The starting design is a nanobody that lies across the beta strands and adjoining loops of an RHS repeat domain-containing protein from Oceanospirillum beijerinckii. Its structures and the outcomes below are all predictions, with no binding measurement behind them. Numbering runs sequentially along each chain, not by an antibody scheme.

Target: MQVQTNQQLPVSFRYDAQGRISQRITHLEDSEKPNIRTWYYDDNGEQPVRIQWEDGTSSQFEYDVEGNLVSTVNPAGHSERYQYGAFDKLIQSTDPLGASTFYFYNKEGEFSGVANS

Starting binder: DVQLQESGGGSVQAGGSLTLSCTASGLIYDFNIMGWYRQAPGKERELIATIKPRGRAYYKDSVQGRFIITRDNTGDNTKSTVTLQMNRLKPEDTAVYYCNTFDLLSKKETWGQGTRVTVSS

Predicted starting complex, target first:
């Protein structure tokens, strides 16, 4: 039970039969309808393949066999792809038009810059 | 905006242990890689450990086998706590330790304020 210290109602959570978070429900002070964020999964997946945001829009997600996020589709339907290097750090993203951004790190692993194609 | 709260630093004798904690908020934990860096006096800041949202970890060779990074994501998908258990500490582990996040959706990196660890011989 969450103790409320302001005028905002508590946040509730729902889980599916496999124990994965499926909803986050926030009650707003001046609204009869709560804000709801919903997670969707493949049957046995541990990572969401789609999130429906509180404003009703959705994003979609794909992963490689190692569990790295390799693709997103934003609410406008635009996709982006990702590639990873050492320490699972992002080294390249590719926008919907095929343009790439490259992310560089020094030998100590600290971010050092970006470059566009 | 992502906010980081670090804790657990302090002084310890060589051979001892310390646990650092970092709670990140204002993020969606499925899309944030978190990690620990350290900066010893007179040295460059260096990455020592990272952890993916679902728990796969990588370590720099100098801490492999002595340090253990773990991650506990909250059920609200907006918070994540990362813990660094540091065992068999050596004087060369003396440094300011920084928590770090990288958000794959926004491409934004966020740093904690740092917590000091001193290992005396």
């Amino acid at each position: 039970m969450q103790v409320q210290t302001n005028q905002q109602l508590p946040v509730s959570f729902r889980y599916d039969a496999q124990g994965r978070i499926s909803q986050r429900i926030t009650h707003l002070e001046d609204s009869e309808k709560p804000n709801i964020r919903t997670w969707y999964y493949d049957d046995n997946g541990e990572q969401p393949v789609r999130i429906q945001w509180e404003d009703g829009t959705s994003s979609q997600f794909e992963y490689d066999v190692e569990g790295n996020l390799v693709s997103t589709v934003n609410p406008a339907g635009h996709s982006e792809r990702y590639q990873y290097g050492a320490f699972d750090k992002l080294i390249q993203s590719t926008d919907p038009l095929g343009a790439s951004t490259f992310y560089f790190y020094n030998k100590e692993g600290e971010f050092s810059g970006v470059a566009n194609s | 905006d992502v906010q980081l709260q670090e804790s657990g630093g302090g002084s310890v004798q060589a051979g001892g242990s310390l646990t650092l904690s970092c709670t990140a908020s204002g993020l969606i934990y499925d899309f944030n890689i978190m990690g620990w860096y350290r900066q010893a006096p007179g040295k460059e800041r260096e990455l020592i450990a990272t952890i993916k949202p679902r728990g796969r970890a990588y370590y720099k060779d100098s801490v492999q086998g002595r340090f253990i990074i773990t991650r506990d994501n909250t059920g609200d998908n907006t918070k994540s706590t990362v813990t660094l258990q540091m065992n068999r500490l050596k004087p060369e582990d003396t440094a300011v330790y920084y928590c770090n996040t990288f958000d794959l959706l926004s491409k934004k990196e966020t740093w904690g304020q740092g917590t000091r660890v001193t290992v005396s011989s």

CDR1 meets a hydrophobic patch around the target's Phe61, CDR2 faces its acidic Glu66 and Asp88, and CDR3 lies over its Tyr84 and Leu90. The framework joins in along the target's Glu108 to Glu110. Every replacement is in the binder, and this design is the initial running best.

In trial 1, Arg56Trp, Leu104Phe and Lys107Trp together probably impair binding severely. Arg56 and Lys107 form salt bridges with the target's Glu66 and Glu80, which tryptophan cannot do, while Leu104 rests against its Leu69 and Tyr84. The variant has no reliable placement, so its new contacts are unknown.

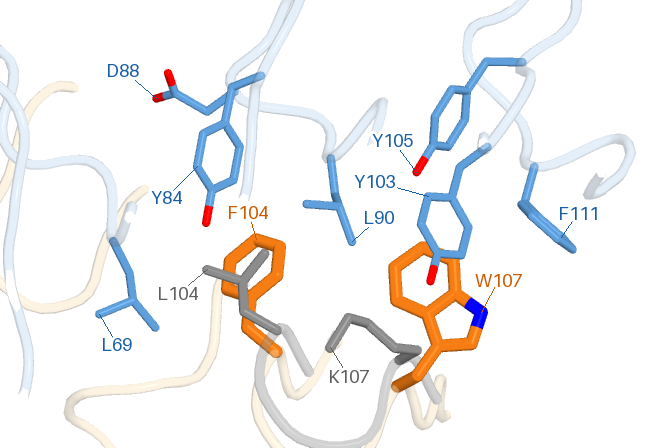
Lys107Trp and Leu104Phe near the target's Leu69, Tyr84, Leu90 and Tyr103, with old side chains gray, new ones orange and target residues blue. The close-ups each come from a single predicted structure, whose polar contacts are dashed; only those that persist from model to model count as bonds in the text.

Versus the running best, trial 2's Phe31Arg variant is probably a much weaker binder. Phe31 in CDR1 nestles among the target's Ile51, Phe61 and Leu69. No dependable pose emerges with arginine, presumably because a charge suits this greasy patch poorly.

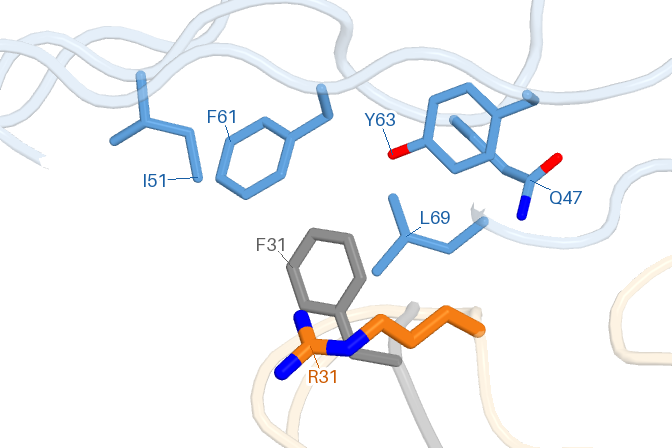
Phe31Arg with the target's Ile51, Phe61, Tyr63 and Leu69.

For trial 3, the model says Asp30Glu, Lys52Thr and Phe102Leu greatly weaken the interface. Asp30 touches the target's Pro48, Phe102 covers its Leu90, and Lys52 hydrogen bonds to its Asn68 and pairs with its Asp88. The variant's position is uncertain, and the blame cannot be divided from this trial.

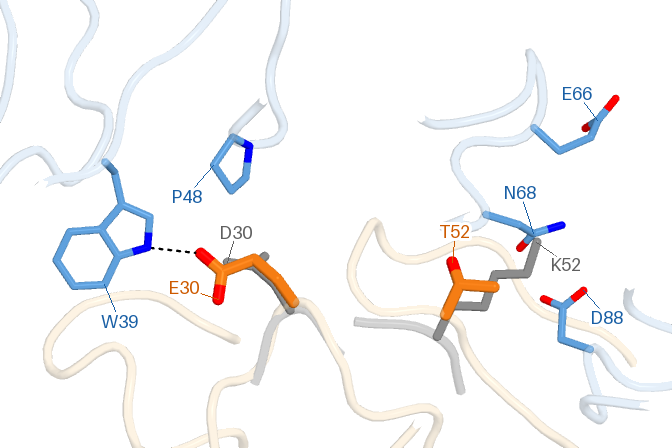
Lys52Thr and Asp30Glu beside the target's Trp39, Pro48, Asn68 and Asp88.

Trial 4 takes Lys52Thr alone, and the binder shows a predicted loss of affinity, though a smaller one. There is no trustworthy pose to inspect, but short, neutral threonine cannot keep the salt bridge to the target's Asp88. A long basic side chain seems to suit this CDR2 position.

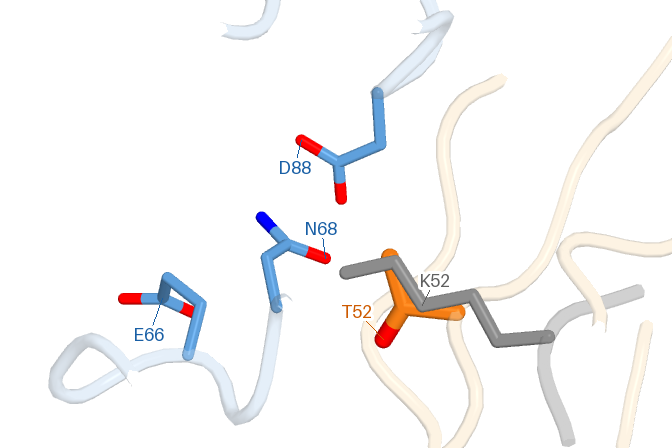
Lys52Thr with the target's Glu66, Asn68 and Asp88.

Per the model, Lys107Gln in trial 5 probably lowers affinity. Lys107 in CDR3 lies along the target's Tyr82 and Leu90 and pairs with its Glu80. Glutamine keeps much of the length without the charge, which suggests that the salt bridge matters, although the variant cannot be placed with confidence.

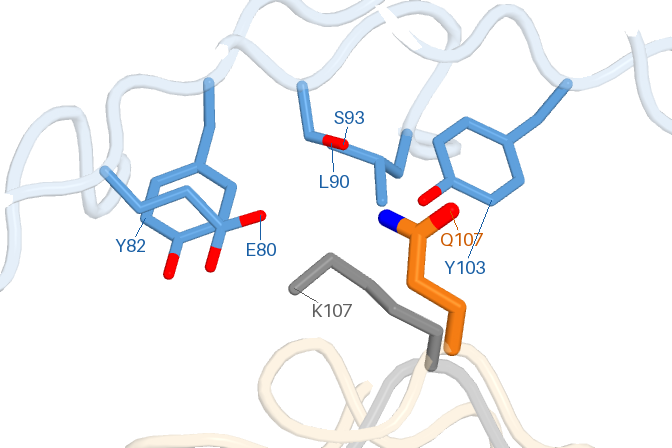
Lys107Gln, laid onto the earlier design's pose, near the target's Glu80, Tyr82 and Leu90.

Trial 6 combines Phe31Leu, Leu105Pro and Lys107Arg, and predicted affinity is badly compromised. Leucine offers the target's hydrophobic patch less surface than Phe31 does. Proline constrains CDR3 where Leu105 only grazes the target's Leu69 and Thr72, and arginine reshapes the charge facing its Glu80. With the pose unresolved, any of these could be responsible.

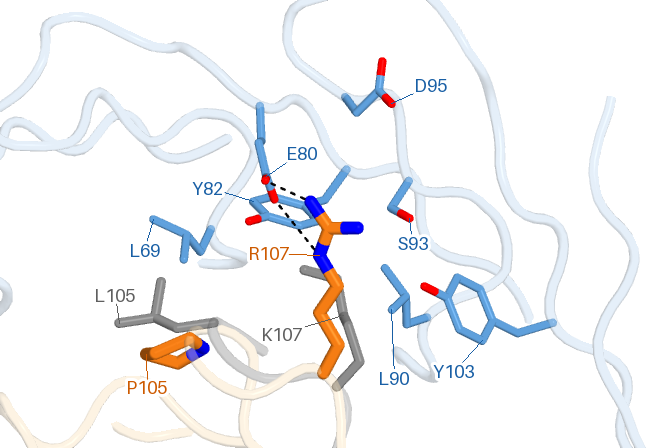
Lys107Arg and Leu105Pro near the target's Leu69, Glu80, Tyr82 and Leu90.

In trial 7, Leu104Ile, Leu105Asn and Glu109Met probably impair binding heavily. Of these CDR3 residues only Leu104 makes firm contact, with Glu109 just brushing the target's Phe111. Isoleucine's branching might fit less well against the target's Leu69 and Tyr84, but no convincing complex is available to check.

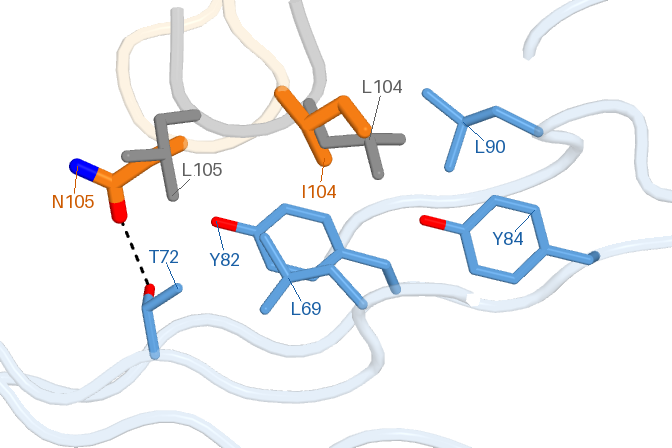
Leu104Ile and Leu105Asn with the target's Leu69, Thr72, Tyr84 and Leu90.

Trial 8's variant, with Leu104Phe, Leu105Ala and Glu109Leu, is probably far weaker than the running best. It enlarges the side chain facing the target's Tyr84, trims its neighbour and removes a peripheral charge. Its docking is again uncertain, and the old contacts do not explain the size of the loss.

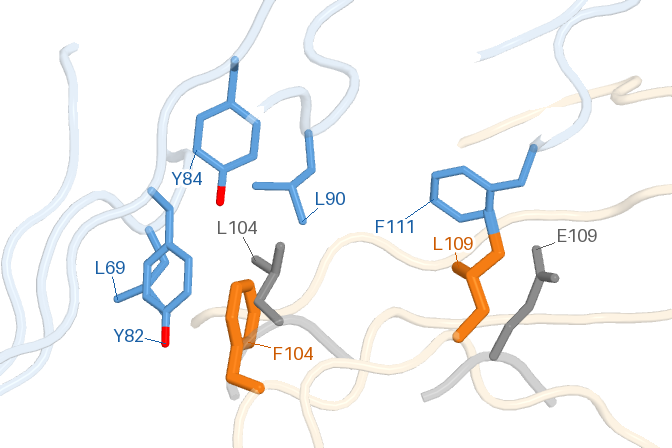
Leu104Phe and Glu109Leu near the target's Leu69, Tyr84, Leu90 and Phe111.

The model says Tyr59Glu, Phe102Leu and Glu109Ile in trial 9 weaken the interface. Tyr59 and Glu109 only skim the target's Phe87 and Phe111, respectively. Losing the ring over its Leu90 is one possible cause, and adding an acid near an acidic surface is another. No firm pose settles it.

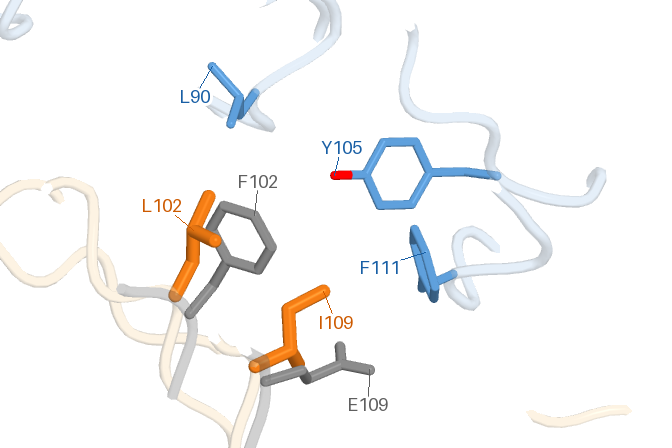
Phe102Leu and Glu109Ile beside the target's Leu90, Tyr105 and Phe111.

In comparison to the running best, trial 10's Ile33Leu binder shows a large predicted gain in affinity. Ile33 in CDR1 hardly reaches the target's Asp88, whereas leucine sits against both Asp88 and Lys89. Branching one carbon farther out seems to fit their aliphatic portions better. The binder's Lys52 also switches its salt bridge to the target's Glu66 and hydrogen bonds to that residue's backbone, while the binder's Asn77 gains a hydrogen bond to the target's Trp39. This becomes the running best.

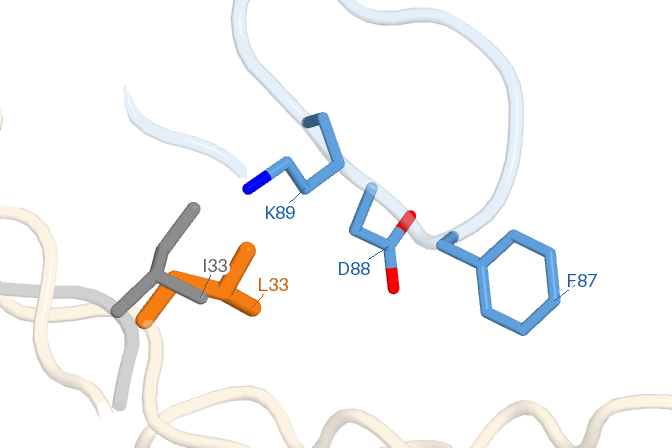
Ile33Leu with the target's Phe87, Asp88 and Lys89.

Per the model, Tyr58Leu, Phe102Tyr and Lys107Phe in trial 11 probably lower affinity sharply. Tyr58 leans on the target's Phe87 and Asp88, and Phe102 on its Leu90. The variant has no settled pose. Phenylalanine cannot pair with the target's Glu80, which echoes Lys107Gln, but the other replacements may contribute.

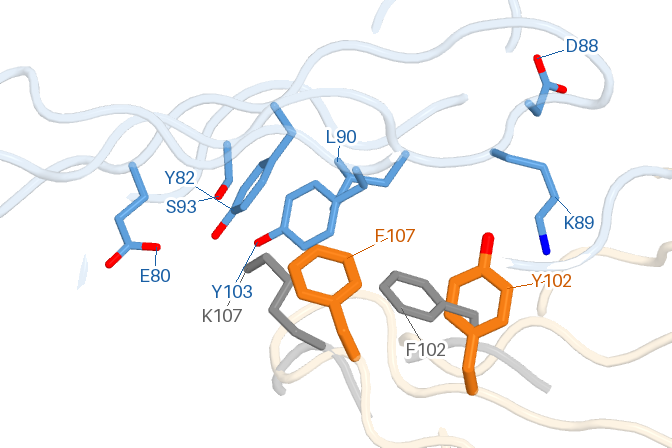
Lys107Phe and Phe102Tyr near the target's Glu80, Tyr82, Lys89 and Leu90.

For Lys52Arg in trial 12, predicted affinity is essentially unaltered. Arginine keeps the hydrogen bonds to the target's Asn68 and Glu66 backbone, and forms its salt bridge with Asp88 instead of Glu66. The binder's Asn77 loses its hydrogen bond to the target's Trp39. Either long base apparently serves here, and the running best keeps lysine.

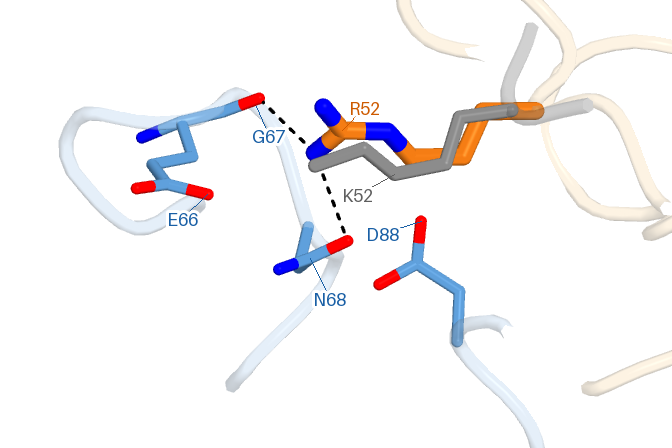
Lys52Arg among the target's Glu66, Gly67, Asn68 and Asp88.

In trial 13, Phe31Asp, Thr50Val and Leu105Lys probably impair binding drastically. Phe31 and Leu105 now both touch the target's Phe61, so two charges are aimed at a nonpolar area. Valine also lacks the hydroxyl that Thr50 offers the backbone of the target's Phe87. All are plausible costs, with no reliable pose to separate them.

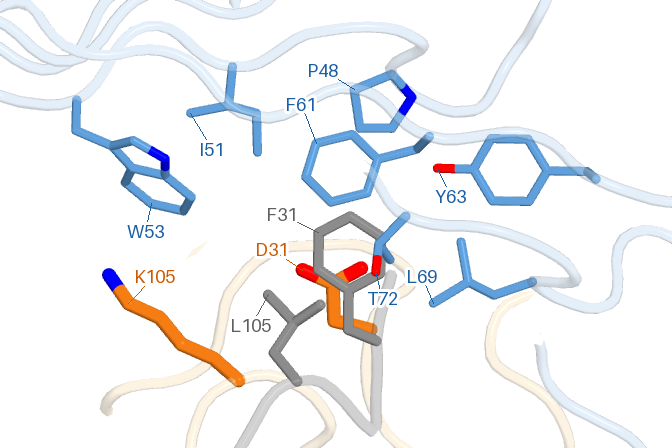
Leu105Lys and Phe31Asp, laid onto the earlier design's pose, near the target's Ile51, Phe61, Tyr63 and Leu69.

Versus the running best, trial 14's variant with Lys52Arg, Tyr58Ser and Leu104Tyr is probably the stronger binder. Tyr104 gives up leucine's contact with the target's Leu69, keeps Tyr84 and Leu90, and adds a hydrogen bond to the Asp88 backbone. Ser58 still touches the target's Phe87 but leaves Asp88, which gains a salt bridge from the binder's Arg56. Arg52 holds the target's Asn68 and Asp88 without bonding to Glu66, and the binder's Asn77 leaves the target's Trp39.

Lys52Arg was neutral alone, so the gain may come from the other two or from the combination. All three are carried forward.

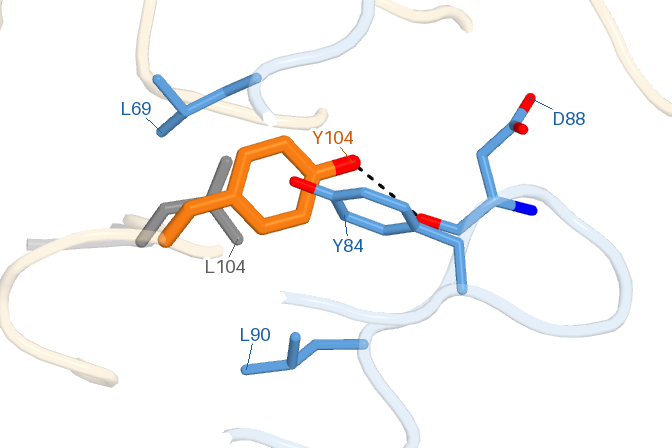
Leu104Tyr with the target's Leu69, Tyr84, Asp88 and Leu90.

The model says Leu27Ser, Arg54Lys and Leu105Ile in trial 15 strengthen the interface. Neither residue at 27 has a lasting target contact. Lys54 lies against the target's Glu46 and Gln47, without arginine's hydrogen bond to the Glu46 backbone, and the side chain at 105 moves from the target's Phe61 to Thr72. These exchanges do not clearly explain the gain, but all three enter the running best.

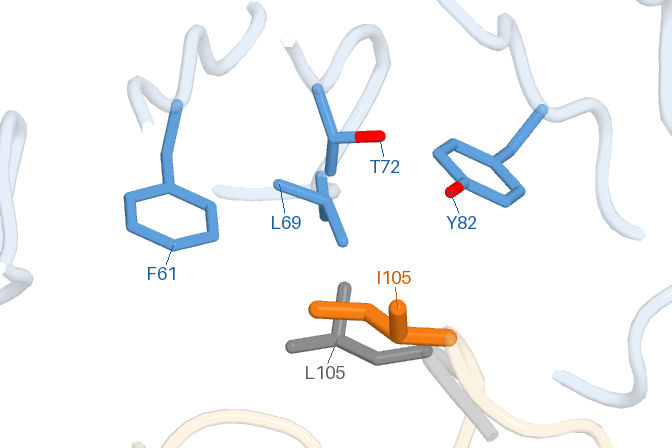
Leu105Ile beside the target's Phe61, Leu69, Thr72 and Tyr82.

In trial 16, the binder carrying Arg56Leu, Tyr104Arg and Lys107Arg shows a large predicted loss of affinity. Leucine cannot reproduce Arg56's salt bridges to the target's Glu66 and Asp88 or its hydrogen bond to Asn68. Position 104 loses its ring, while 107 stays positive. The new arrangement is too uncertain to assign a cause.

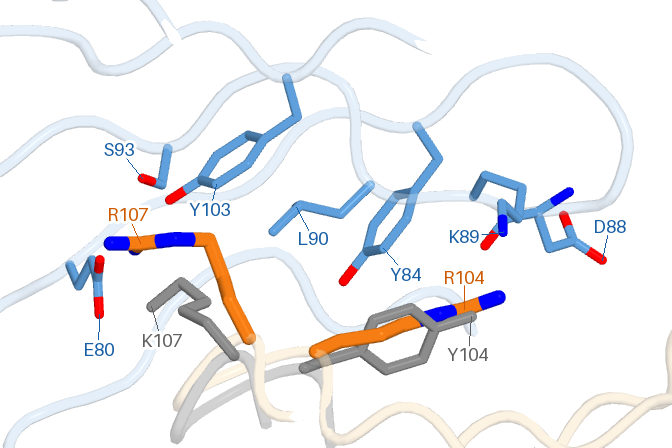
Tyr104Arg and Lys107Arg, laid onto the earlier design's pose, near the target's Glu80, Tyr84, Asp88 and Leu90.

Per the model, Tyr104Lys alone in trial 17 probably lowers affinity a great deal. Lysine still touches the target's Tyr84 but loses Leu90 and the hydrogen bond to the Asp88 backbone. The binder's Arg56, Ile105 and Lys107 also let go of the target's Asn68, Thr72 and Tyr103, respectively. This suggests that a bulky, uncharged side chain here helps seat its surroundings.

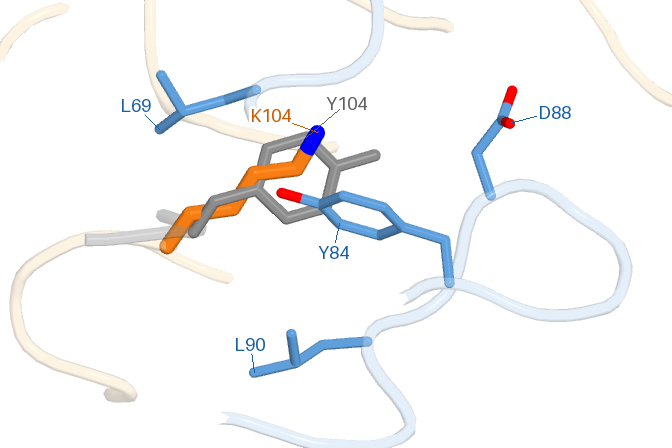
Tyr104Lys with the target's Leu69, Tyr84, Asp88 and Leu90.

Trial 18 brings Leu33Ile, Arg52Thr and Phe102Leu, and predicted affinity is severely compromised. Ile33 loses the target's Lys89, and Leu102 leaves its Leu90 and only grazes its Tyr105. Thr52 hydrogen bonds to the target's Glu66 but loses Asn68. CDR2 gains contacts at the target's Glu66 and Gly67, while the binder's Phe31 loses Ile51 and Phe61, and its Asp30 loses a hydrogen bond to Trp39. The new loop contacts apparently cannot repay those losses.

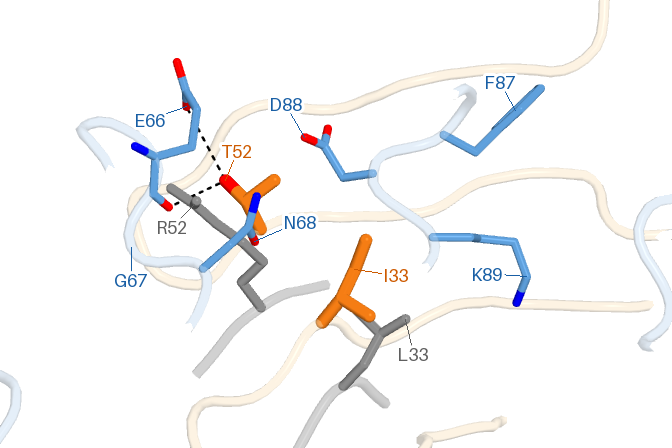
Arg52Thr and Leu33Ile near the target's Glu66, Asn68, Asp88 and Lys89.

In trial 19, Leu33Thr probably impairs binding greatly, and no secure pose is found. Threonine is shorter and more polar than leucine and, like isoleucine, branches close to the backbone. It likely cannot fill the space against the target's Asp88 and Lys89.

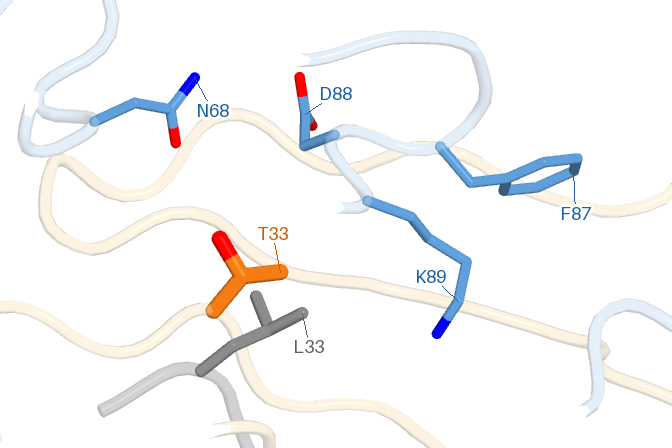
Leu33Thr with the target's Asn68, Phe87, Asp88 and Lys89.

The best design overall comes from trial 15 and carries Leu27Ser, Ile33Leu, Lys52Arg, Arg54Lys, Tyr58Ser, Leu104Tyr and Leu105Ile. It has a confidently modelled interface and is predicted to bind far better than the start.

Final binder: DVQLQESGGGSVQAGGSLTLSCTASGSIYDFNLMGWYRQAPGKERELIATIRPKGRASYKDSVQGRFIITRDNTGDNTKSTVTLQMNRLKPEDTAVYYCNTFDYISKKETWGQGTRVTVSS

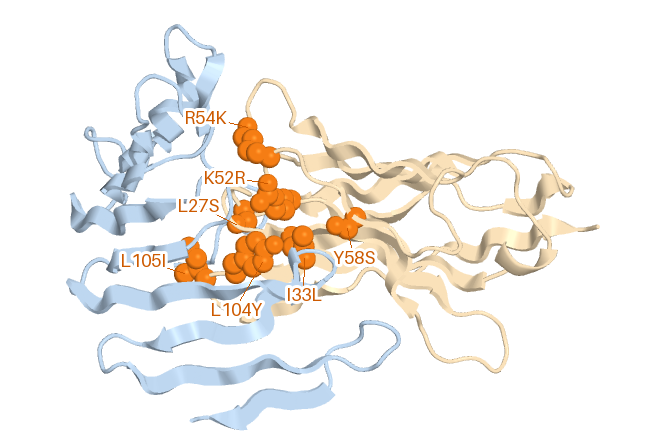
The final complex, with the target pale blue, the binder pale orange and side chains that differ from the start as orange spheres.

For this target, the predictions favor a binder with leucine at 33 against the target's Asp88 and Lys89, and phenylalanine at 31 on its Ile51, Phe61 and Leu69 patch. They favor lysine or arginine at 52 beside its Glu66 and Asp88, and lysine at 107 facing its Glu80. Tyrosine at 104 suits the target's Tyr84 and Leu90 while reaching the Asp88 backbone, though its gain came with other replacements. Arg56 and Phe102 look worth keeping but were never changed alone, and the framework contacts along the target's Glu108 to Glu110 are untested. The predictions argue against a charge at 31 or 104, beta branching at 33, and giving up the positive charge at 52 or 107.